Side-chain swaps in a minibinder against a Mesorhizobium plasmid stabilization protein

The target is a plasmid stabilization protein from an unclassified Mesorhizobium.

Target sequence: MPRVGWSRDALDDLDEAIAHIGFDAPKSAHLVLDRIEAAVDLLAETPAGRMGRVSGTHEWHVRQTPYIIAYSLTDETLNILRVIHGARDWPEGEWRAE

Starting binder sequence: MSDKEVLKELFKLFKKLEEQKKNKGRPSSKTMKQFVDVADKYPEELKNALKTSKLKDKKFLDFAPVILPLALFKQKALKAQQ

Modelled complex:
């Protein structure tokens, strides 16, 4: 299993995202944090071939949130580089419940 | 810091965030970072204080419990790197 490492930038991104959501919508913040954690767990368990064919950084959309995880995979380490608010509104039709 | 001192400091910062939202439309990132930093330093004190709190501010009591899981998540993530 690859180790999971978080850059300082990614931890700061997480703080900004969760704390600001939580200030206005605490239940949504709990949900987003849970979904980010689950996405990182899934990425850590993903077969290397799915991520490794074209080297460089990769992006994974955290389902039902506007957040994208930017990461890389290096020798047994999943590197979480950034947690990005999407460049535009949440995908049409996927996030209308909240 | 004691449980009560942590809660008092976080509540003070929370009221500042509310004032900033009222005056400027959003809380400042600097004040929010101060809140998160206190929770990162004293997560057990915050946890204990929330259990026994007699505060009646519903918004604070909804917000502060979000920050505790965030602090614990970061501790877990940093520990796994070592």
């Amino acid at each position: 299993m690859p180790r999971v490492g978080w850059s300082r930038d990614a931890l700061d991104d997480l703080d900004e995202a969760i704390a600001h959501i939580g200030f206005d919508a605490p239940k949504s913040a709990h949900l987003v944090l849970d979904r980010i954690e689950a996405a990182v767990d899934l990425l850590a368990e993903t077969p290397a071939g799915r991520m490794g064919r074209v080297s460089g950084t990769h992006e994974w959309h955290v389902r039902q949130t506007p957040y994208i995880i930017a990461y890389s995979l290096t020798d047994e380490t999943l590197n979480i580089l950034r947690v990005i608010h999407g460049a535009r509104d949440w995908p049409e039709g996927e996030w209308r419940a909240e | 810091m004691s449980d009560k001192e942590v809660l008092k400091e976080l509540f003070k910062l929370f009221k500042k965030l509310e004032e900033q939202k009222k005056n400027k439309g959003r809380p400042s990132s600097k004040t929010m970072k101060q809140f998160v930093d206190v929770a990162d330093k004293y997560p057990e004190e915050l946890k204990n204080a929330l259990k026994t709190s007699k505060l009646k501010d519903k918004k604070f009591l909804d917000f502060a419990p979000v920050i505790l899981p965030l602090a614990l998540f970061k501790q877990k993530a940093l520990k796994a790197q070592q």

All structures and binding outcomes described here come from computation, and none has been measured.

1. V66E/K74L/Q81K is predicted to bind far worse than the starting design, which remains the current lead. All three swaps fall on binder helix 4. There, V66 rests against target P26, A29 and H30, K74 lies along target L11 and forms a salt bridge with target D15, and Q81 hydrogen-bonds to the backbone of target W6. The variant cannot be placed reliably on the target. A charge in a largely nonpolar patch and a lost salt bridge are plausible causes, but neither is isolated.

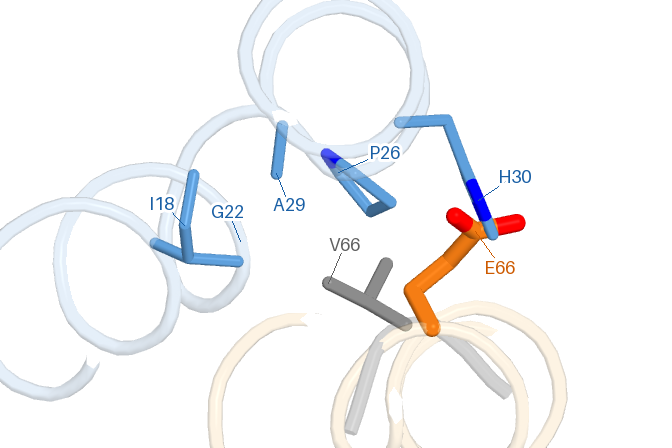
V66E, laid onto the earlier design's pose near target P26, A29 and H30, with the old side chain gray, the new one orange and target residues blue. These views use one predicted model apiece and draw its polar contacts as dashes; the discussion ignores those that don't recur across predictions.

2. L17R, on binder helix 1, leaves predicted affinity about the same and is not kept. Arginine touches target F23 as leucine does, presumably through the nonpolar stem of its side chain. Binder K21, P27 and M32 lose contact with that ring, which suggests some latitude in how F23 is surrounded.

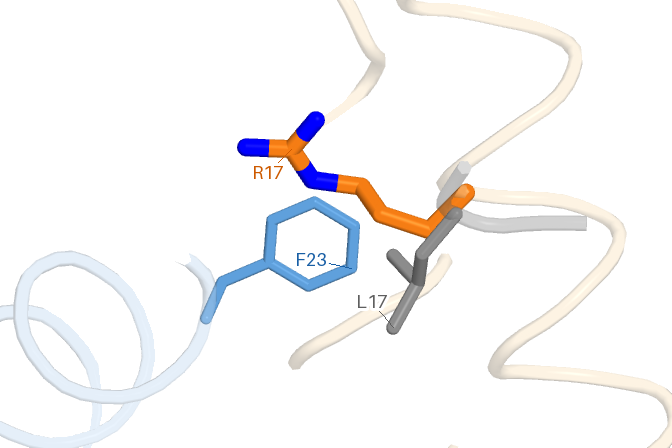
L17R beside target F23.

3. With F14Y/M32L/L70N, predicted affinity falls, and the lead stands. Binder Y14 still meets target F23, while L32 on helix 2 keeps target A19 but gives up H20 and F23. Binder L70 sits among the hydrophobic target residues L14, I18 and L33; asparagine retains only L14 and adds a hydrogen bond to target D15. That looks like a poor exchange for nonpolar packing, although the other swaps may contribute.

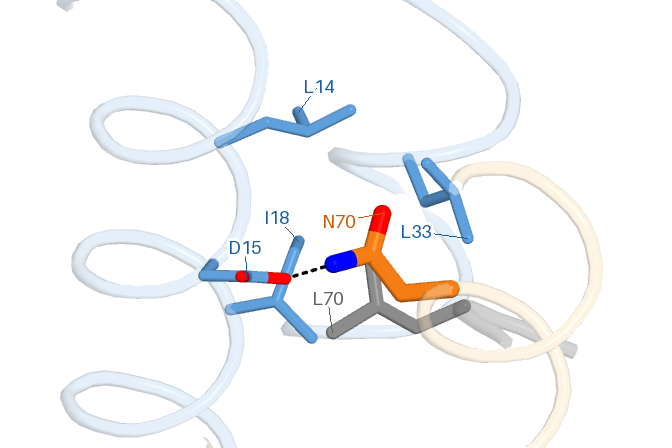
L70N with target L14, D15, I18 and L33.

4. L70F alone is predicted to diminish binding sharply and is discarded. The ring keeps leucine's target partners, L14, I18 and L33, and also reaches D15. Nearby, however, binder I67 loses its packing against target A19, as does binder K74 against target D15. The bulkier side chain probably disturbs the seating of helix 4, so this site seems to select for shape as well as hydrophobicity.

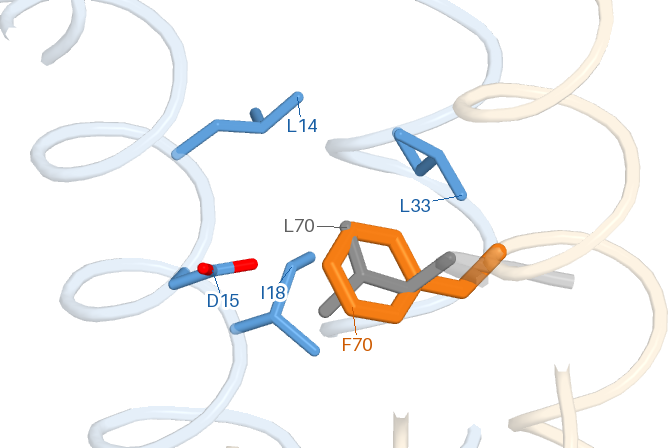
L70F among target L14, D15, I18 and L33.

5. K21E/F73V/Q81E has lower predicted affinity than the current lead and is dropped. On binder helix 1, E21 replaces a salt bridge to target D24 with neighboring negative charges. Binder V73 still touches target E37 but falls short of W6 and L14, which phenylalanine reaches. Binder E81 loses the contact with target G5 and the hydrogen bond to the W6 backbone. Any of these losses could account for the decline.

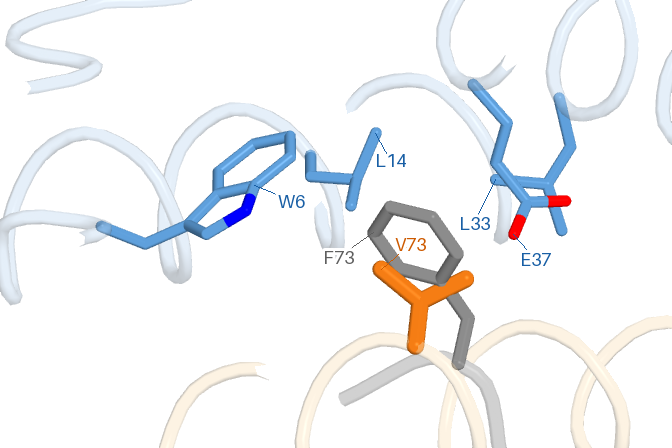
F73V with target W6, L14, L33 and E37.

6. F63L/L70R/F73Y is predicted to destabilize the complex severely, so the lead is unchanged. In the lead, binder F63 covers target A19, G22 and F23, L70 occupies the hydrophobic patch around target I18, and F73 meets target W6, L14 and E37. The variant's modelled position is too uncertain to give new contacts. Burying arginine at position 70 is a reasonable suspect, but the swaps cannot be judged individually.

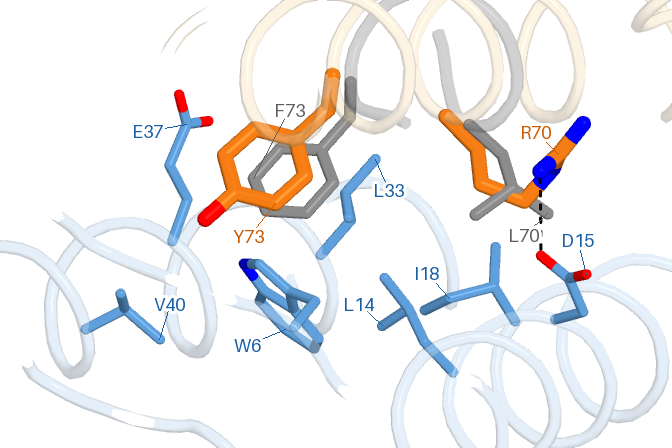
F73Y and L70R near target W6, L14, I18, L33 and E37.

7. Predicted affinity falls steeply with V36K/Q81M/Q82E, and none of it is kept. On binder helix 2, V36 touches target D15; lysine adds a salbridge to it and reaches target A19. Binder M81 only grazes target G5 and W6, without glutamine's hydrogen bond, and binder position 82 stays off the interface. The lost bond or crowding by lysine may be responsible. The new contacts, including a backbone hydrogen bond from binder A80 to target R3, do not compensate.

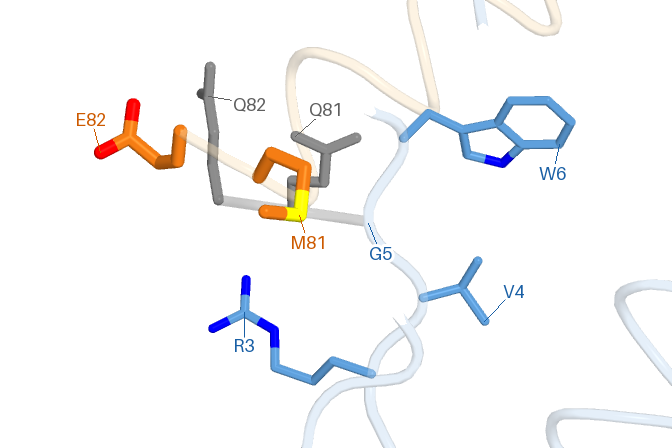
Q81M and Q82E alongside target R3, V4, G5 and W6.

8. M32L by itself makes little difference to predicted binding, and the lead retains methionine. Leucine holds target A19 and H20 but no longer reaches F23, while binder Q81 gains packing against target W6. This suggests that the decline in variant 3 owes more to its other swaps.

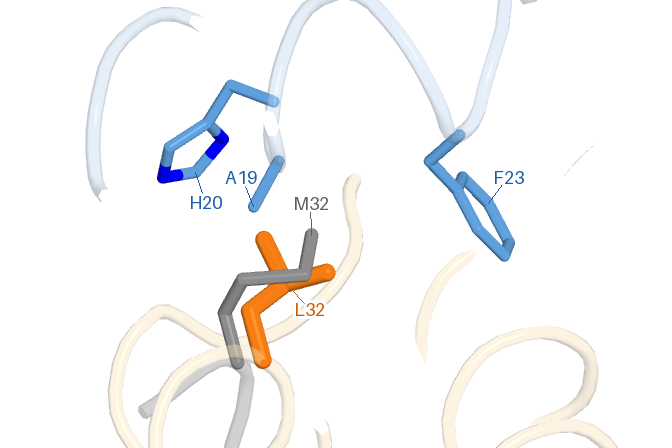
M32L with target A19, H20 and F23.

9. S2D/D3S/M32V is predicted to bind about as well as the current lead and is not adopted. Binder positions 2 and 3 make no lasting contact with the target before or after. Valine only brushes target A19 and H20, where methionine sits against both and F23, and binder Q82 gains a backbone hydrogen bond to target R3. Close packing at position 32 appears dispensable, unless the other changes mask its loss.

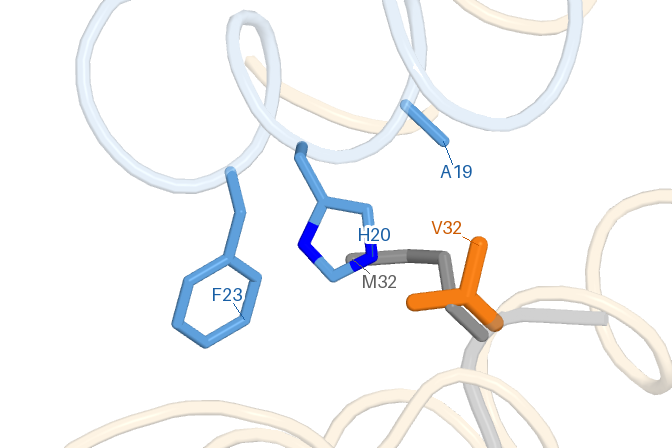
M32V with target A19, H20 and F23.

10. Predicted affinity holds steady with L17I, so leucine stays. Isoleucine maintains the contact with target F23, while binder P27 and M32 lose theirs and binder L70 picks up target D15. Together with L17R, this suggests that position 17 accepts quite different side chains as long as they offer the ring some aliphatic surface.

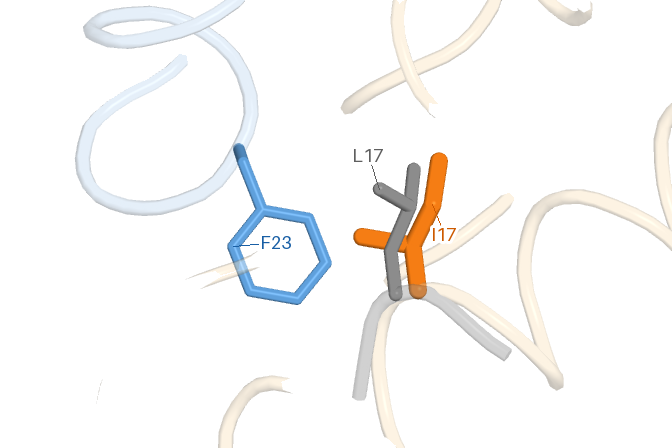
L17I beside target F23.

11. L17V/F63R/Q81V is predicted to bind much worse and is set aside. No dependable arrangement of the complex emerges. The variant puts a charged side chain where binder F63 lies over target A19, G22 and F23, and removes the glutamine that bonds to the backbone of target W6. Given the tolerance of binder position 17 so far, these are likelier causes than the valine beside F23.

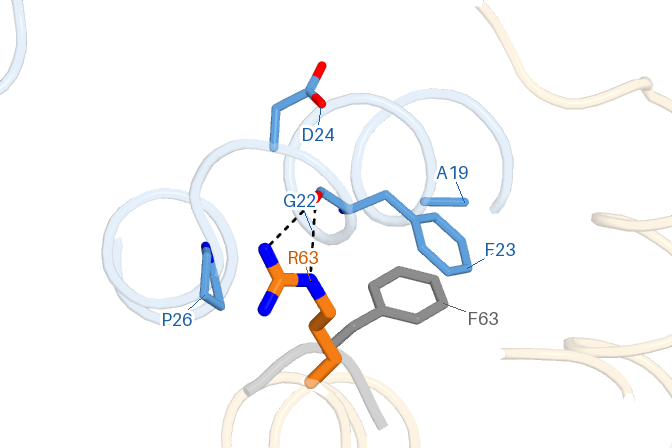
F63R near target A19, G22, F23, D24 and P26.

12. For L17M/F63T/K74Q, predicted affinity is far lower, and the starting design remains the lead. Again the binder has no trustworthy placement. Methionine preserves nonpolar character next to target F23, but threonine offers much less surface than the binder's F63 ring, and glutamine cannot reproduce the K74 salt bridge with target D15. Both F63 and K74 look important, though neither is changed alone.

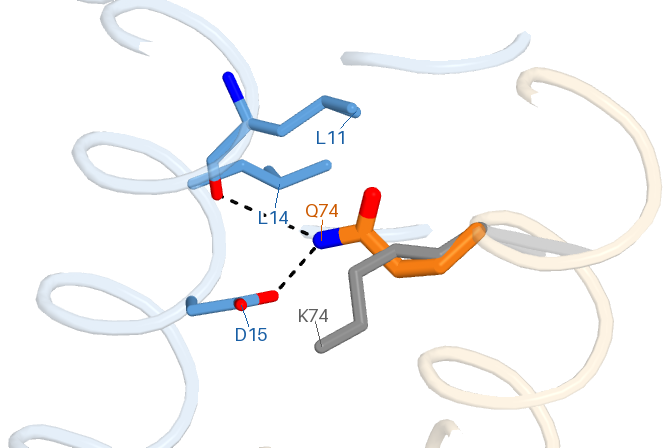
K74Q with target L11, L14 and D15.

13. A77I, on binder helix 4, is predicted to boost binding and becomes the current lead. Alanine touches only target W6, whereas isoleucine spans W6 on the target's strand and L11 on its helix. Binder L78 gives up its own contact with L11. The larger branched side chain probably fills hydrophobic space that alanine leaves open.

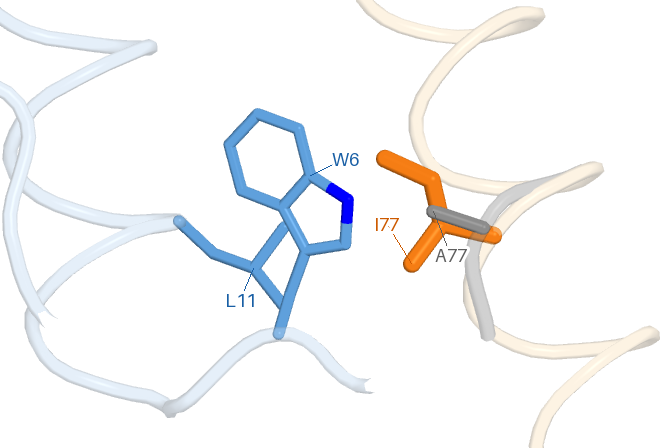
A77I with target W6 and L11.

14. I77G is predicted to destabilize the complex greatly relative to the new lead, so isoleucine is retained. Glycine loses target W6 and L11 and makes only a glancing contact with V4; binder F63 gains contact with target A19. The result supports a need for nonpolar bulk at position 77, and glycine's flexibility may also weaken the helix.

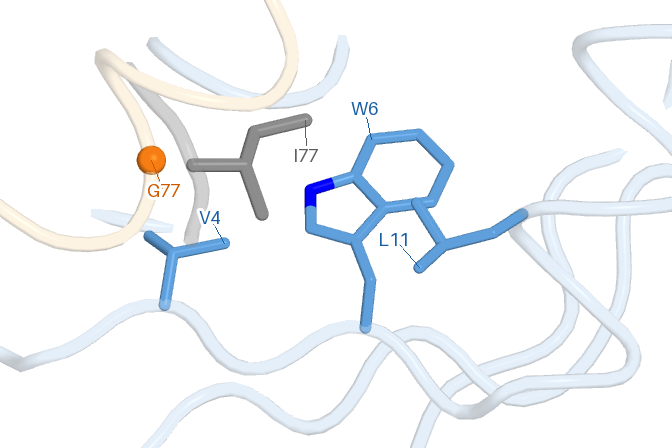
I77G with target V4, W6 and L11.

15. Predicted affinity rises with L13I/M32L/F73Y, and all three swaps join A77I in the current lead. Binder position 13 stays off the interface, and L32 keeps target A19 while exchanging F23 for H20. Binder Y73 retains target W6, L14 and E37 but loses L33. Elsewhere, binder S29 gains hydrogen bonds to target E16 and H20, and binder K33 forms a salt bridge with target D15. These polar contacts may help, as may a hydroxyl near E37. M32L alone was neutral in the earlier lead, and no single swap can be credited.

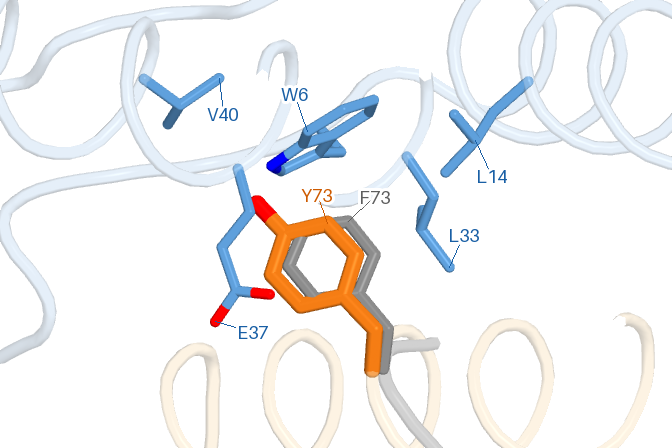
F73Y with target W6, L14, L33, E37 and V40.

16. I67Q/Y73R/K76E is predicted to diminish binding and is not carried forward. Binder I67 rests on target A19, whereas glutamine only skims D15, I18 and A19. Binder R73 forms a salt bridge with target E37 but abandons W6 and L14, and E76 loses the bridge that binder K76 makes to E37 in the lead. Binder S29 and K33 also release target E16 and D15, respectively. In effect the E37 bridge moves while nonpolar packing is lost, a plausible source of the decline.

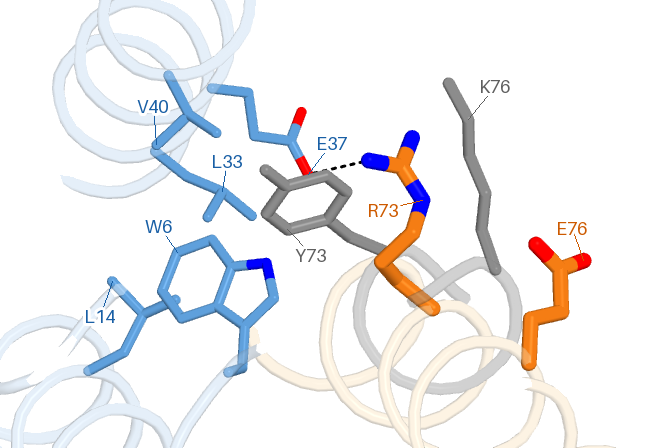
Y73R and K76E near target W6, L14 and E37.

17. K76R leaves predicted binding essentially unchanged, and the lead keeps lysine. Arginine preserves the salt bridge from binder helix 4 to target E37, and binder F63 gains contact with target A19. Either positive side chain appears to serve here.

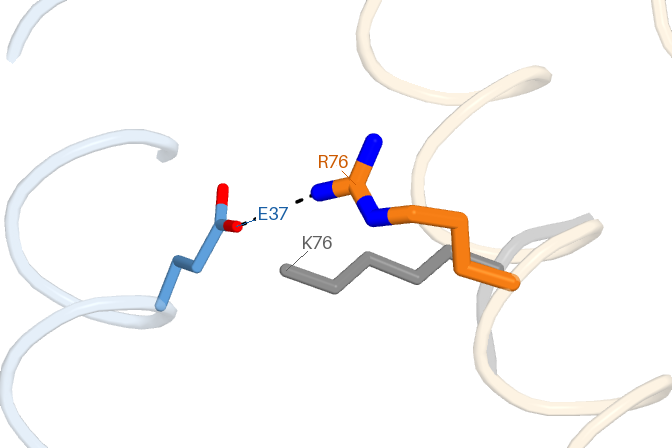
K76R beside target E37.

18. P65S is predicted to stabilize the complex and is added to the current lead. Proline and serine alike make only marginal contact with target H30, so direct contacts do not explain the gain. Nearby, binder F63 settles against target A19 and binder P69 against target L33. Removing a proline from helix 4 may let it seat more favorably, although the F63 contact also appears in variant 17 without benefit.

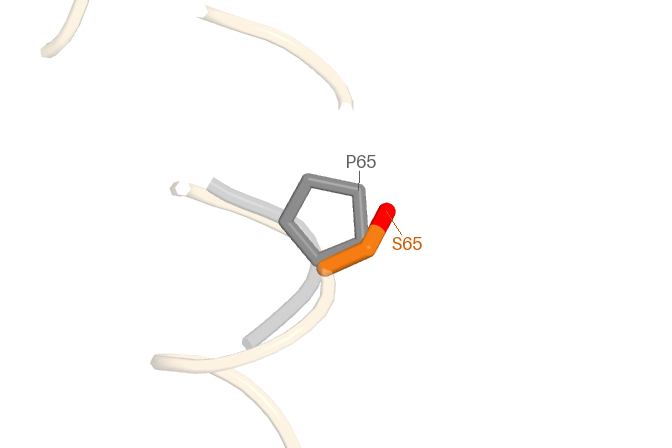
The P65S swap in the binder.

19. With L32Y, predicted affinity is about level with the current lead, which keeps leucine. Tyrosine maintains the contacts with target A19 and H20 and extends to F23. As with the leucine and valine swaps at this binder position, reaching or missing F23 seems to matter little.

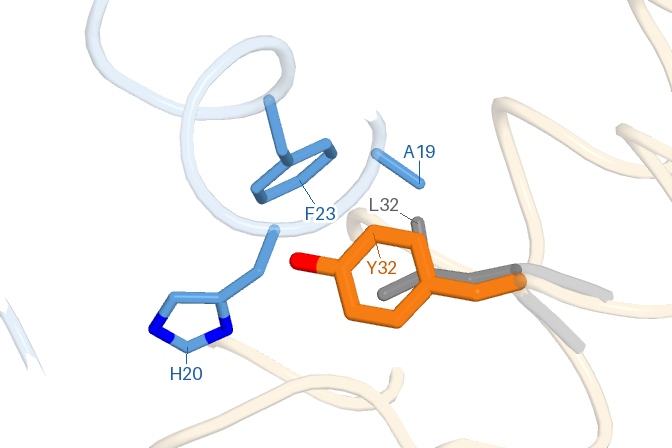
L32Y with target A19, H20 and F23.

The best design overall is variant 18, which carries L13I/M32L/P65S/F73Y/A77I. It is predicted to bind far better than the starting design, and its interface is modelled with confidence.

Final binder sequence: MSDKEVLKELFKIFKKLEEQKKNKGRPSSKTLKQFVDVADKYPEELKNALKTSKLKDKKFLDFASVILPLALYKQKILKAQQ

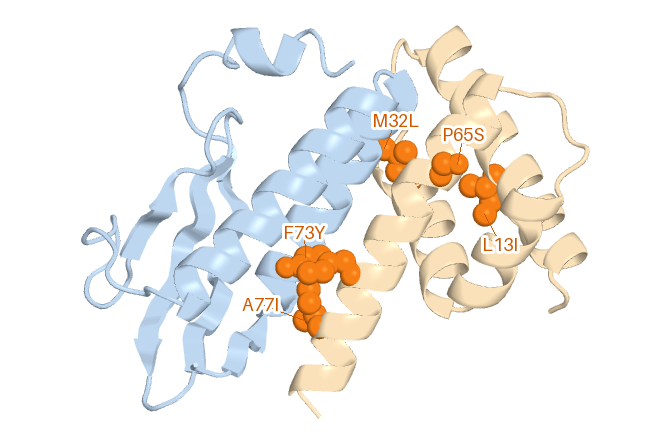
The whole final complex, with the target pale blue, the binder pale orange and side chains that differ from the start as orange spheres.

The predictions favor a binder whose helix 4 lays a closely fitted hydrophobic face along the target. Position 70 favors leucine against target L14, I18 and L33, and position 77 favors isoleucine between target W6 and L11. These are the clearest preferences, because single swaps isolate them. Combined swaps also point to aromatic rings at binder position 63, over target A19, G22 and F23, and at position 73, against target W6, L14 and E37. Binder V66 and I67 complete this face, and serine is preferred to proline at position 65.

Around that core, the favored designs keep binder K74 paired with target D15, binder K21 paired with target D24, and binder Q81 hydrogen-bonded to the backbone of target W6, though the evidence for each comes from combined swaps. Binder positions 17 and 32, near target F23, tolerate varied side chains.

The predictions argue against phenylalanine at binder position 70 and glycine at 77. Less directly, they disfavor polar or charged replacements at 63, 66, 67 and 70, loss of the ring at 73, and gaining a hydrogen bond or salt bridge at the expense of the nonpolar fit along helix 4.